The target is a TIGR01244 family phosphatase from Alloalcanivorax.

Target sequence: MSDVTHLTPDLAVSPQLRPEDMAGLARAGFRVVINNRPDGESEDQPDHRTMEEAARAAGLAYHYQPVVASEIDDDDARRFAELIRQQPGPVLAFCRTGNRCGKLWERARTLNP

Starting antibody Fv, with each chain numbered sequentially: VH: QVQLQQSDAELVKPGASVKISCKASGYTFTDFSMHWAKQKPEQGLEWIGYIVPLLGTTKYNEKFKGKATLTADKSSSTAYMQLNSLTSEDSAVYFCKRNIFRHWGQGTTLTVSS VL: DIQMTQSPASLSVSVGETVTITCRASENNPYFLAWYQQKQGKSPQLLVYATSKLVDGVPSRFSGSGSGTQYSLKINSLQSEDFGSYYCQHHSKYSDTFGGGTRLEIK

Predicted starting complex, target first:
């Protein structure tokens, strides 16, 4: 399982996950996975439908909110934060490295402290 | 090198069924959904549906429910599309493709001739 | 299911011209929009994914843009190898609908 960086008690971020990582996330206490990585960024990247199937099989809620790193705007950040607020438990968000997810959160925090 | 190799062209009679195959190589078959599309001459592409090979989840365009059945065999890295109750309207080139990546099969021409 | 209206249906243009092809979706905010080029007798080739990201090896004269229900593919300084058919594809949670296509012909 990839290294997880906790940003808040209810939000952690991670580099790219594999379908087989979902069971471990559920055992670690996560309830929700958010995928911020658009399909097609690399040839070996599992696609979002495969990741969704794996997450749901592990009992995790799954949301696909793809963002392009160079095009992140305030609306992206607001949608990300709103989605997290709506969740019933701890969220893991992932992208290629986790950095994009972190930038979404930082921007959202600035917009609505 | 990613390749999607489809089965050969088919000539069939109305009312029959066919099963078109799409053998994947050069990547982890269970990491990607497999999509199917139909193209009639001088018409656009129509999305038929997809299968997620990992656990077999399918989704169909409403137009093709009952017409197409998607399956996948993980052990052979092969996706299949069965088309039932064929009519001349089913004559087309059928493509498999790996999600939105650049990888399409070469197409399988289906001719339904009375 | 999402309806995609692609325009124009066909276009005759000269080498060196700038071309814009548009797609309008019946519902807004897909996950993203993809663009394909198809040469006669060949499989479609992906040009653009995630609305604006060019596939490696696609010339920079191609660009994609849009949001909500309006999307465009722009070809600056058209080259002779660019003629063929172009399709958008709307990617959403449960459906992947193609536009009706644009046939781009060299005048």
């Amino acid at each position: 399982m990839s290294d997880v960086t906790h940003l808040t008690p209810d939000l952690a971020v991670s580099p790219q996950l594999r379908p087989e990582d979902m069971a471990g996330l559920a055992r670690a206490g996560f309830r929700v996975v958010i995928n911020n990585r658009p399909d097609g960024e690399s040839e070996d990247q599992p696609d979002h439908r495969t990741m969704e199937e794996a997450a749901r099989a592990a009992g995790l809620a799954y949301h696909y909110q793809p963002v392009v790193a160079s095009e992140i705007d305030d609306d992206d950040a607001r949608r990300f934060a709103e989605l997290i607020r709506q969740q019933p438990g701890p969220v893991l968000a992932f992208c290629r490295t986790g950095n994009r997810c972190g930038k979404l959160w930082e921007r959202a925090r600035t917009l609505n402290p | 090198q990613v390749q999607l190799q489809q089965s050969d062209a088919e000539l069939v009679k109305p009312g029959a069924s066919v099963k078109i195959s799409c053998k994947a190589s050069g990547y982890t078959f269970t990491d990607f959904s497999m999509h199917w599309a139909k193209q009639k001459p001088e018409q656009g592409l129509e999305w038929i549906g997809y299968i997620v090979p990992l656990l077999g989840t399918t989704k169909y365009n409403e137009k093709f429910k009952g017409k197409a059945t998607l399956t996948a065999d993980k052990s052979s890295s092969t996706a299949y599309m069965q088309l039932n109750s064929l009519t001349s309207e089913d004559s087309a080139v059928y493509f498999c493709k790996r999600n939105i990546f650049r990888h399409w099969g070469q197409g399988t021409t289906l001719t339904v001739s009375s | 299911d999402i309806q995609m209206t692609q325009s124009p249906a066909s276009l005759s243009v000269s080498v060196g011209e700038t071309v814009t092809i548009t797609c309008r979706a019946s519902e807004n905010n897909p996950y993203f929009l993809a663009w394909y080029q198809q040469k006669q007798g060949k499989s479609p080739q992906l040009l653009v994914y995630a609305t604006s990201k060019l596939v490696d090896g696609v010339p920079s004269r191609f660009s994609g843009s849009g949001s909500g229900t309006q999307y465009s593919l722009k070809i600056n300084s058209l080259q002779s190898e660019d003629f063929g058919s172009y399709y958008c594809q709307h990617h959403s949670k449960y459906s992947d609908t193609f536009g009706g296509g644009t046939r781009l012909e060299i005048k």

Every structure and every effect on binding described here comes from computation, not from experiment.

## Mutant 1: heavy 31 and 100

With the starting antibody as the template, heavy Asp31→Phe plus heavy Ile100→Gly is predicted to diminish binding. In CDR-H1, heavy Phe31 gives up a salt bridge to target Arg18 and rests against target Pro19, keeping its backbone hydrogen bonds. In CDR-H3, heavy Gly100 loses the isoleucine's contact with target Asp39. Either loss could be responsible, and the template is unchanged.

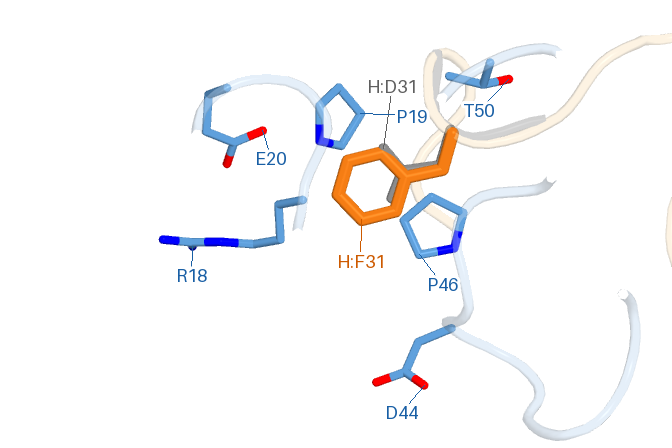
Heavy Asp31→Phe near target Arg18, Pro19 and Pro46, with the old side chain gray, the new one orange and target residues blue. Dashes in these pictures mark polar contacts in a single prediction; some don't hold up in repeat predictions, and the text doesn't count them.

## Mutant 2: heavy 101 and light 51

Heavy Phe101→Tyr with light Thr51→Ala is predicted to diminish binding sharply. Heavy Tyr101 still meets target Gly40 and adds a hydrogen bond to target Glu43, while light 51 makes no lasting contact either way. However, the antibody shifts, separating light Tyr31 from target Tyr64 and breaking the backbone hydrogen bond from light Lys93 to target Arg49. That rearrangement may outweigh the new bond.

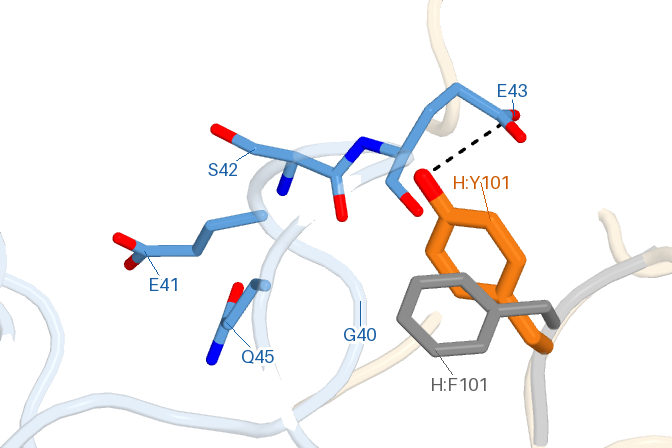
Heavy Phe101→Tyr beside target Gly40 and Glu43.

## Mutant 3: heavy 31 and 34

Pairing heavy Asp31→Phe with heavy Met34→Ile is predicted to boost binding. Heavy Phe31 again trades the salt bridge with target Arg18 for contact with target Pro19, whose ring suits an aromatic neighbour. Heavy 34 stays off the target, and the heavy Gly56 backbone gains a hydrogen bond to target Glu53. Comparison with mutant 1 suggests that heavy Gly100 is costly, that heavy Ile34 helps indirectly, or both. This mutant becomes the template.

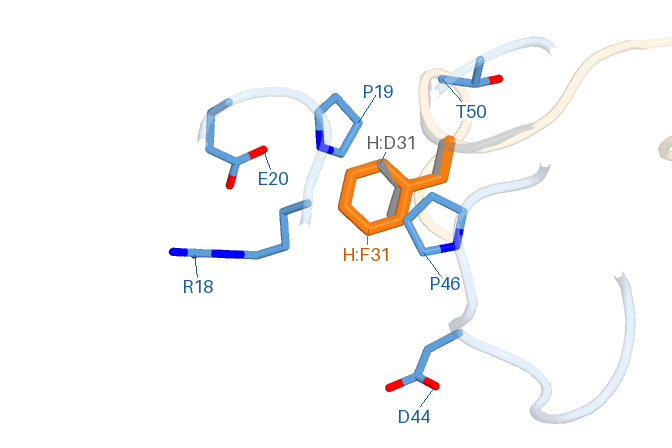
Heavy Asp31→Phe among target Arg18, Pro19, Glu20 and Pro46.

## Mutant 4: heavy 54 and 57

Together, heavy Leu54→Asp and heavy Thr57→Ile are predicted to diminish binding greatly. In the template, these CDR-H2 residues lie against a target helix: heavy Leu54 touches target Thr50, and heavy Thr57 hydrogen-bonds to target Glu53. The mutant cannot be placed reliably, so its contacts are unknown. An aspartate near target Glu53 might be repelled.

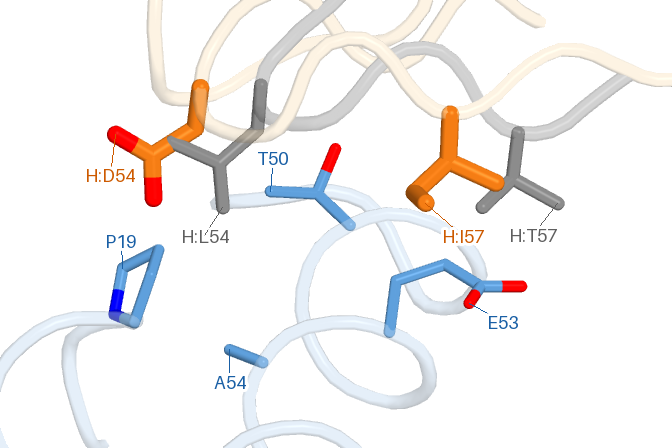
Heavy Leu54→Asp and Thr57→Ile with target Pro19, Thr50 and Glu53.

## Mutant 5: heavy 57 and 99, light 30

The combination of heavy Thr57→Val, heavy Asn99→Ile and light Pro30→Arg is predicted to boost binding. Heavy Val57 stays against target Glu53, although CDR-H2 loses hydrogen bonds to that residue. Heavy Ile99 replaces a hydrogen bond to target Asp39 with close packing and still touches target Asp47.

In CDR-L1, where proline has no lasting contact, light Arg30 forms salt bridges with target Asp73 and Asp76 and hydrogen-bonds to the target Glu71 backbone. Complementary charge and added packing plausibly repay the lost polar bonds, though their shares cannot be separated. All three substitutions enter the template.

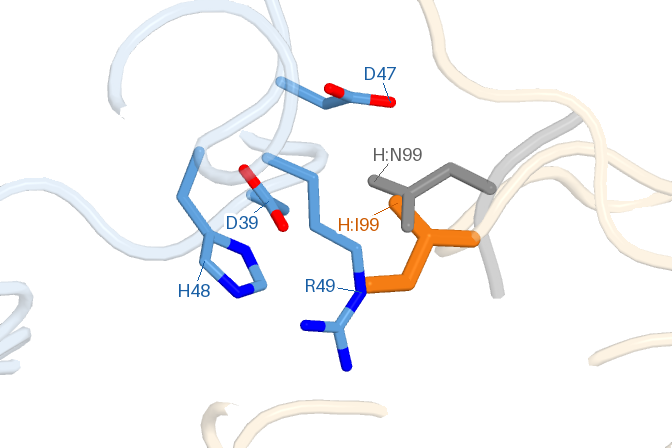
Heavy Asn99→Ile near target Asp39 and Asp47.

## Mutant 6: heavy 101 and light 94

Heavy Phe101→Leu plus light Tyr94→Trp is predicted to diminish binding. Heavy 101 loses a glancing contact with target Glu43, and light 94 engages the target in neither form. Elsewhere, heavy Phe32 leaves target Gln45, light Phe32 leaves target Pro66, and light Ser52 loses its hydrogen bond to target Glu71. The cost therefore seems mostly indirect.

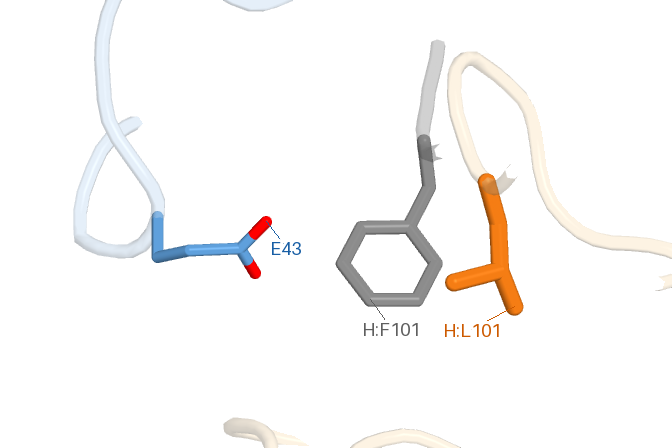
Heavy Phe101→Leu beside target Glu43.

## Mutant 7: heavy 31 and 52

Introducing heavy Phe31→Ser and heavy Val52→Gln is predicted to diminish binding severely. In the template, heavy Phe31 covers target Arg18, Pro19 and Pro46, while heavy Val52 nestles against target Arg49, Thr50 and Glu53. No dependable complex emerges for the mutant. Serine is probably too small to replace the ring, and glutamine may fit the valine's site poorly.

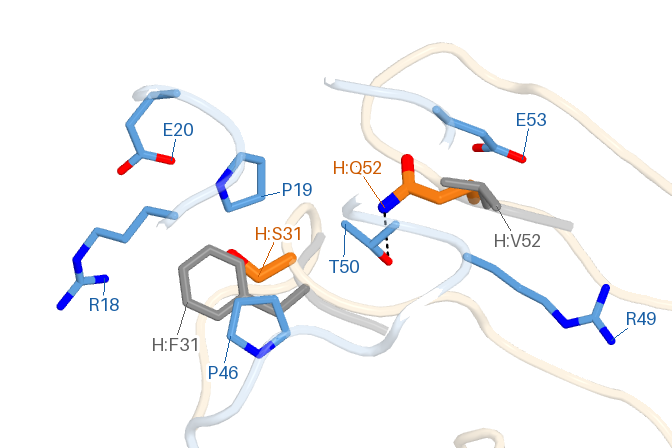
Heavy Phe31→Ser and Val52→Gln with target Pro19, Pro46, Arg49 and Glu53.

## Mutant 8: heavy 33 and light 32

Heavy Ser33→Ile with light Phe32→Met is predicted to diminish binding steeply. Heavy Ile33 keeps the backbone hydrogen bond to target Asp47 but cannot reproduce the one from serine's hydroxyl. Heavy Val52 also parts from target Arg49 and Thr50, which suggests crowding. Light Met32 retains contact with target Tyr64 but not with target Pro66.

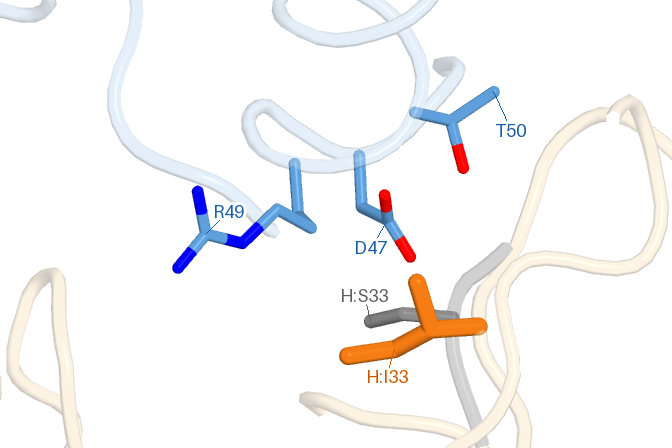
Heavy Ser33→Ile near target Asp47, Arg49 and Thr50.

## Mutant 9: heavy 31 and light 32

Together, heavy Phe31→Tyr and light Phe32→Ile are predicted to boost binding. Heavy Tyr31 preserves the ring's contacts, and its hydroxyl adds a hydrogen bond to target Glu20. Light Ile32 only grazes target Tyr64 and Pro66, where phenylalanine sits more closely, but light Tyr49 now reaches target Glu41 and light Ala50 reaches target Pro38. The gain may come from the hydroxyl, a resettled light chain, or both. This mutant becomes the template.

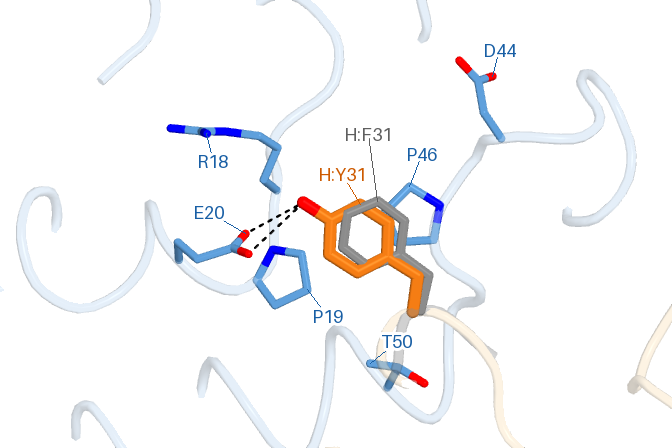
Heavy Phe31→Tyr among target Arg18, Pro19, Glu20 and Pro46.

## Mutant 10: light 49 and 95

Light Tyr49→Asn plus light Ser95→Thr is predicted to leave binding about the same. At framework position light 49, ring contacts with target Gly40 and Glu41 give way to a hydrogen bond with the target Asp39 backbone, and light Ala50 leaves target Pro38. Light 95 only brushes target Arg49 in either form. Gains and losses appear to cancel, and the template is retained.

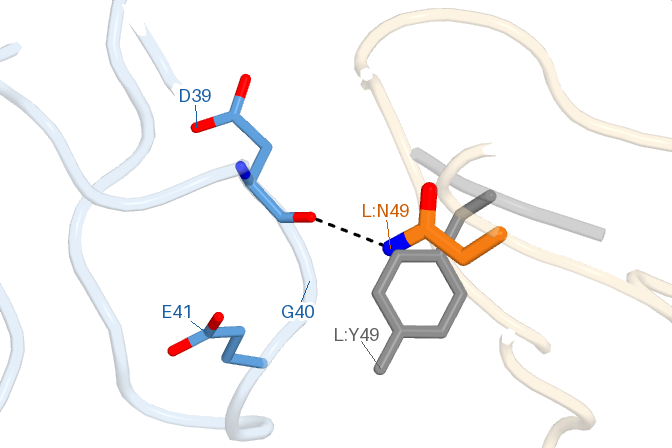
Light Tyr49→Asn beside target Asp39, Gly40 and Glu41.

## Mutant 11: heavy 100 and 102, light 49

With heavy Ile100→Met, heavy Arg102→His and light Tyr49→Asn, predicted binding is essentially unchanged. Light Asn49 makes the same exchange as before. Heavy Met100 loses target Gly40 but still lies against target Asp39, a contact that glycine lacks in mutant 1. Heavy 102 has no persistent partner before or after, which may explain its tolerance. None of these substitutions is kept.

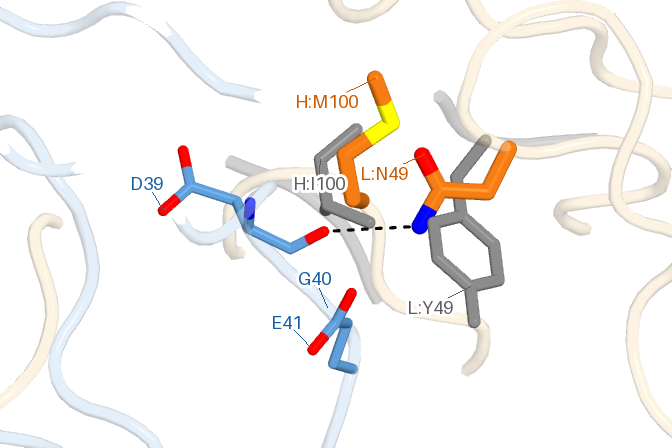
Light Tyr49→Asn and heavy Ile100→Met with target Asp39, Gly40 and Glu41.

## Mutant 12: heavy 31, 57 and 99

Combining heavy Tyr31→Gly, heavy Val57→Thr and heavy Ile99→Gly is predicted to diminish binding greatly. Heavy Gly31 keeps the backbone hydrogen bonds to target Asp47 and Thr50 but loses every ring contact. Heavy Gly99 leaves target Asp39 and scarcely reaches target Asp47. With heavy Thr57, the CDR-H2 hydrogen bonds to target Glu53 return, yet they apparently cannot offset the missing side chains and the flexibility that glycine brings.

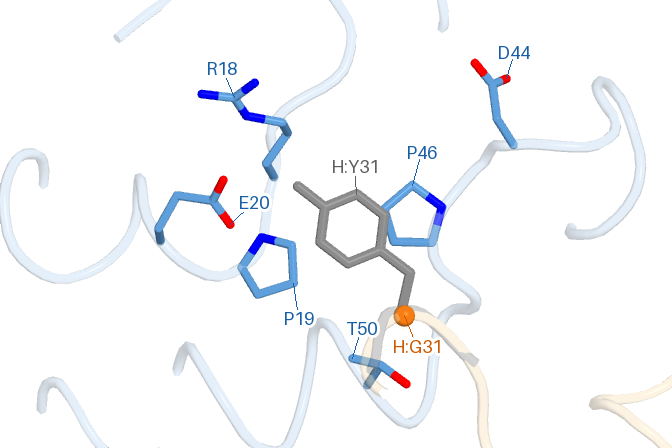
Heavy Tyr31→Gly near target Arg18, Pro19, Glu20 and Pro46.

## Mutant 13: heavy 33 and 99

Heavy Ser33→Thr with heavy Ile99→Asn is predicted to diminish binding sharply. Heavy Thr33 still hydrogen-bonds to target Asp47, but loses contact with target Arg49 and the backbone bond to target Thr50. Heavy Asn99 gives up the isoleucine's packing and merely skims target Asp47. Heavy Tyr31 also leaves target Arg18. Even an extra methyl group may disturb CDR-H1, though the loss at heavy 99 could matter as much.

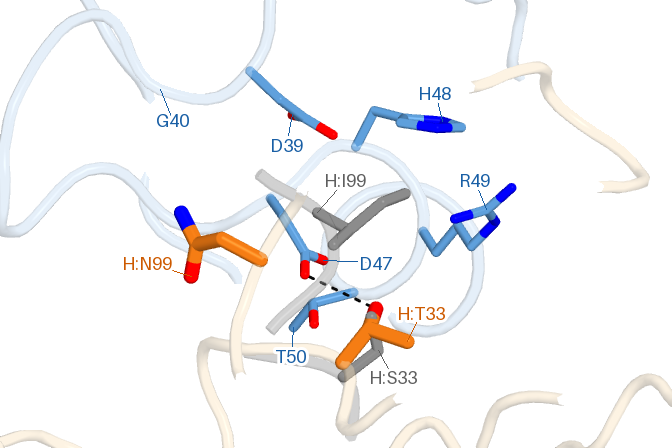
Heavy Ser33→Thr and Ile99→Asn with target Asp39, Asp47, Arg49 and Thr50.

## Mutant 14: heavy 33 and 101

Pairing heavy Ser33→Leu with heavy Phe101→Val is predicted to diminish binding severely. Heavy Leu33 touches target Asp47 and Arg49 but lacks the side-chain hydrogen bond to the aspartate and the backbone bond to target Thr50. Heavy Val101 no longer reaches target Glu43. As in mutant 8, heavy Val52 parts from target Arg49, again suggesting little spare room at heavy 33.

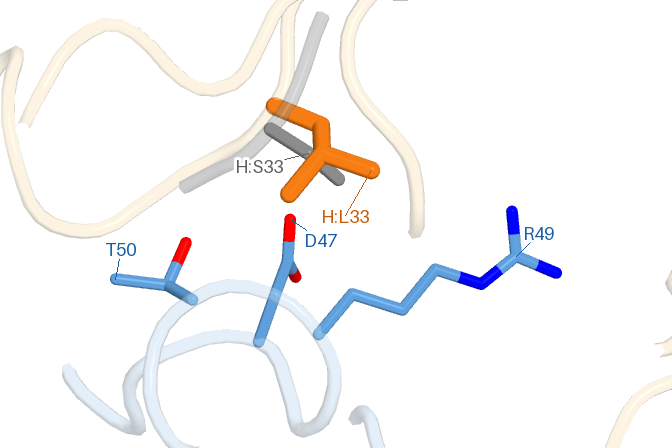
Heavy Ser33→Leu near target Asp47, Arg49 and Thr50.

## Mutant 15: light 52 and 95

Light Ser52→Glu plus light Ser95→Asn is predicted to diminish binding greatly. In CDR-L2, light Glu52 replaces a hydrogen bond to target Glu71 with a nearby negative charge. Light Tyr49 and Ala50 also lose their contacts with target Pro38, Gly40 and Glu41. Since light 95 remains marginal beside target Arg49, repulsion between the glutamates is the likelier cause.

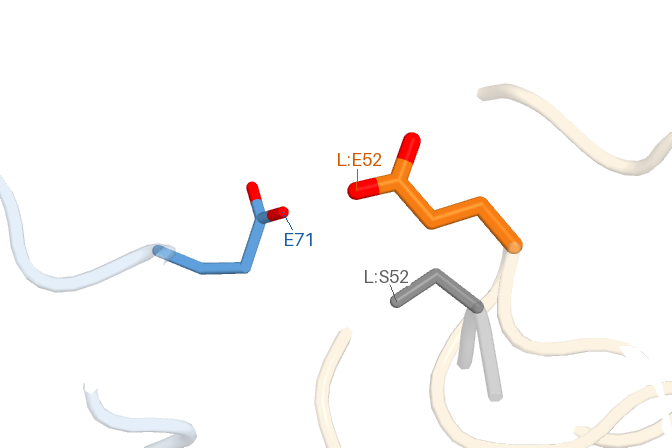
Light Ser52→Glu beside target Glu71.

## What this target wants

The best design is mutant 9, predicted to bind far better than the starting antibody. It carries heavy Asp31→Tyr, Met34→Ile, Thr57→Val and Asn99→Ile, with light Pro30→Arg and Phe32→Ile.

Final sequence: VH: QVQLQQSDAELVKPGASVKISCKASGYTFTYFSIHWAKQKPEQGLEWIGYIVPLLGVTKYNEKFKGKATLTADKSSSTAYMQLNSLTSEDSAVYFCKRIIFRHWGQGTTLTVSS VL: DIQMTQSPASLSVSVGETVTITCRASENNRYILAWYQQKQGKSPQLLVYATSKLVDGVPSRFSGSGSGTQYSLKINSLQSEDFGSYYCQHHSKYSDTFGGGTRLEIK

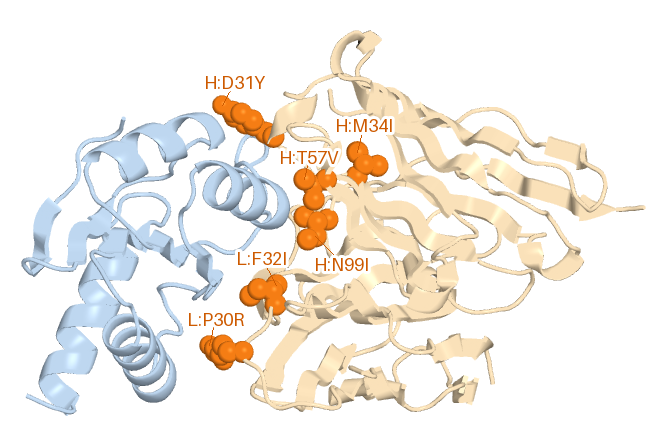
The final complex, with the target pale blue, the binder pale orange and side chains that differ from the start as orange spheres.

Because the substitutions come in groups, preferences at single positions are inferences. The predictions favor a CDR-H1 whose backbone hydrogen-bonds to target Asp47 and Thr50. Heavy 31 suits an aromatic ring, especially tyrosine, which covers target Pro19 and Pro46 and reaches target Glu20. Heavy 33 suits a small serine that donates a hydrogen bond to target Asp47.

Although this surface is rich in acids, much of it is best met with nonpolar side chains. The favored ones are valine or leucine at heavy 52, 54 and 57 along the target helix, isoleucine at heavy 99, isoleucine or methionine at heavy 100, and phenylalanine at heavy 101. The light chain supplies matched polar partners: light Arg30 for target Asp76, light Ser52 for target Glu71 and the unvaried light Asp96 for target Arg49. Light 49 accepts tyrosine or asparagine.

The predictions argue against enlarging heavy Ser33, replacing heavy Phe101, stripping the side chains from heavy 31, 99 or 100, putting polar residues at heavy 52 or 54, and placing an acid opposite target Glu71.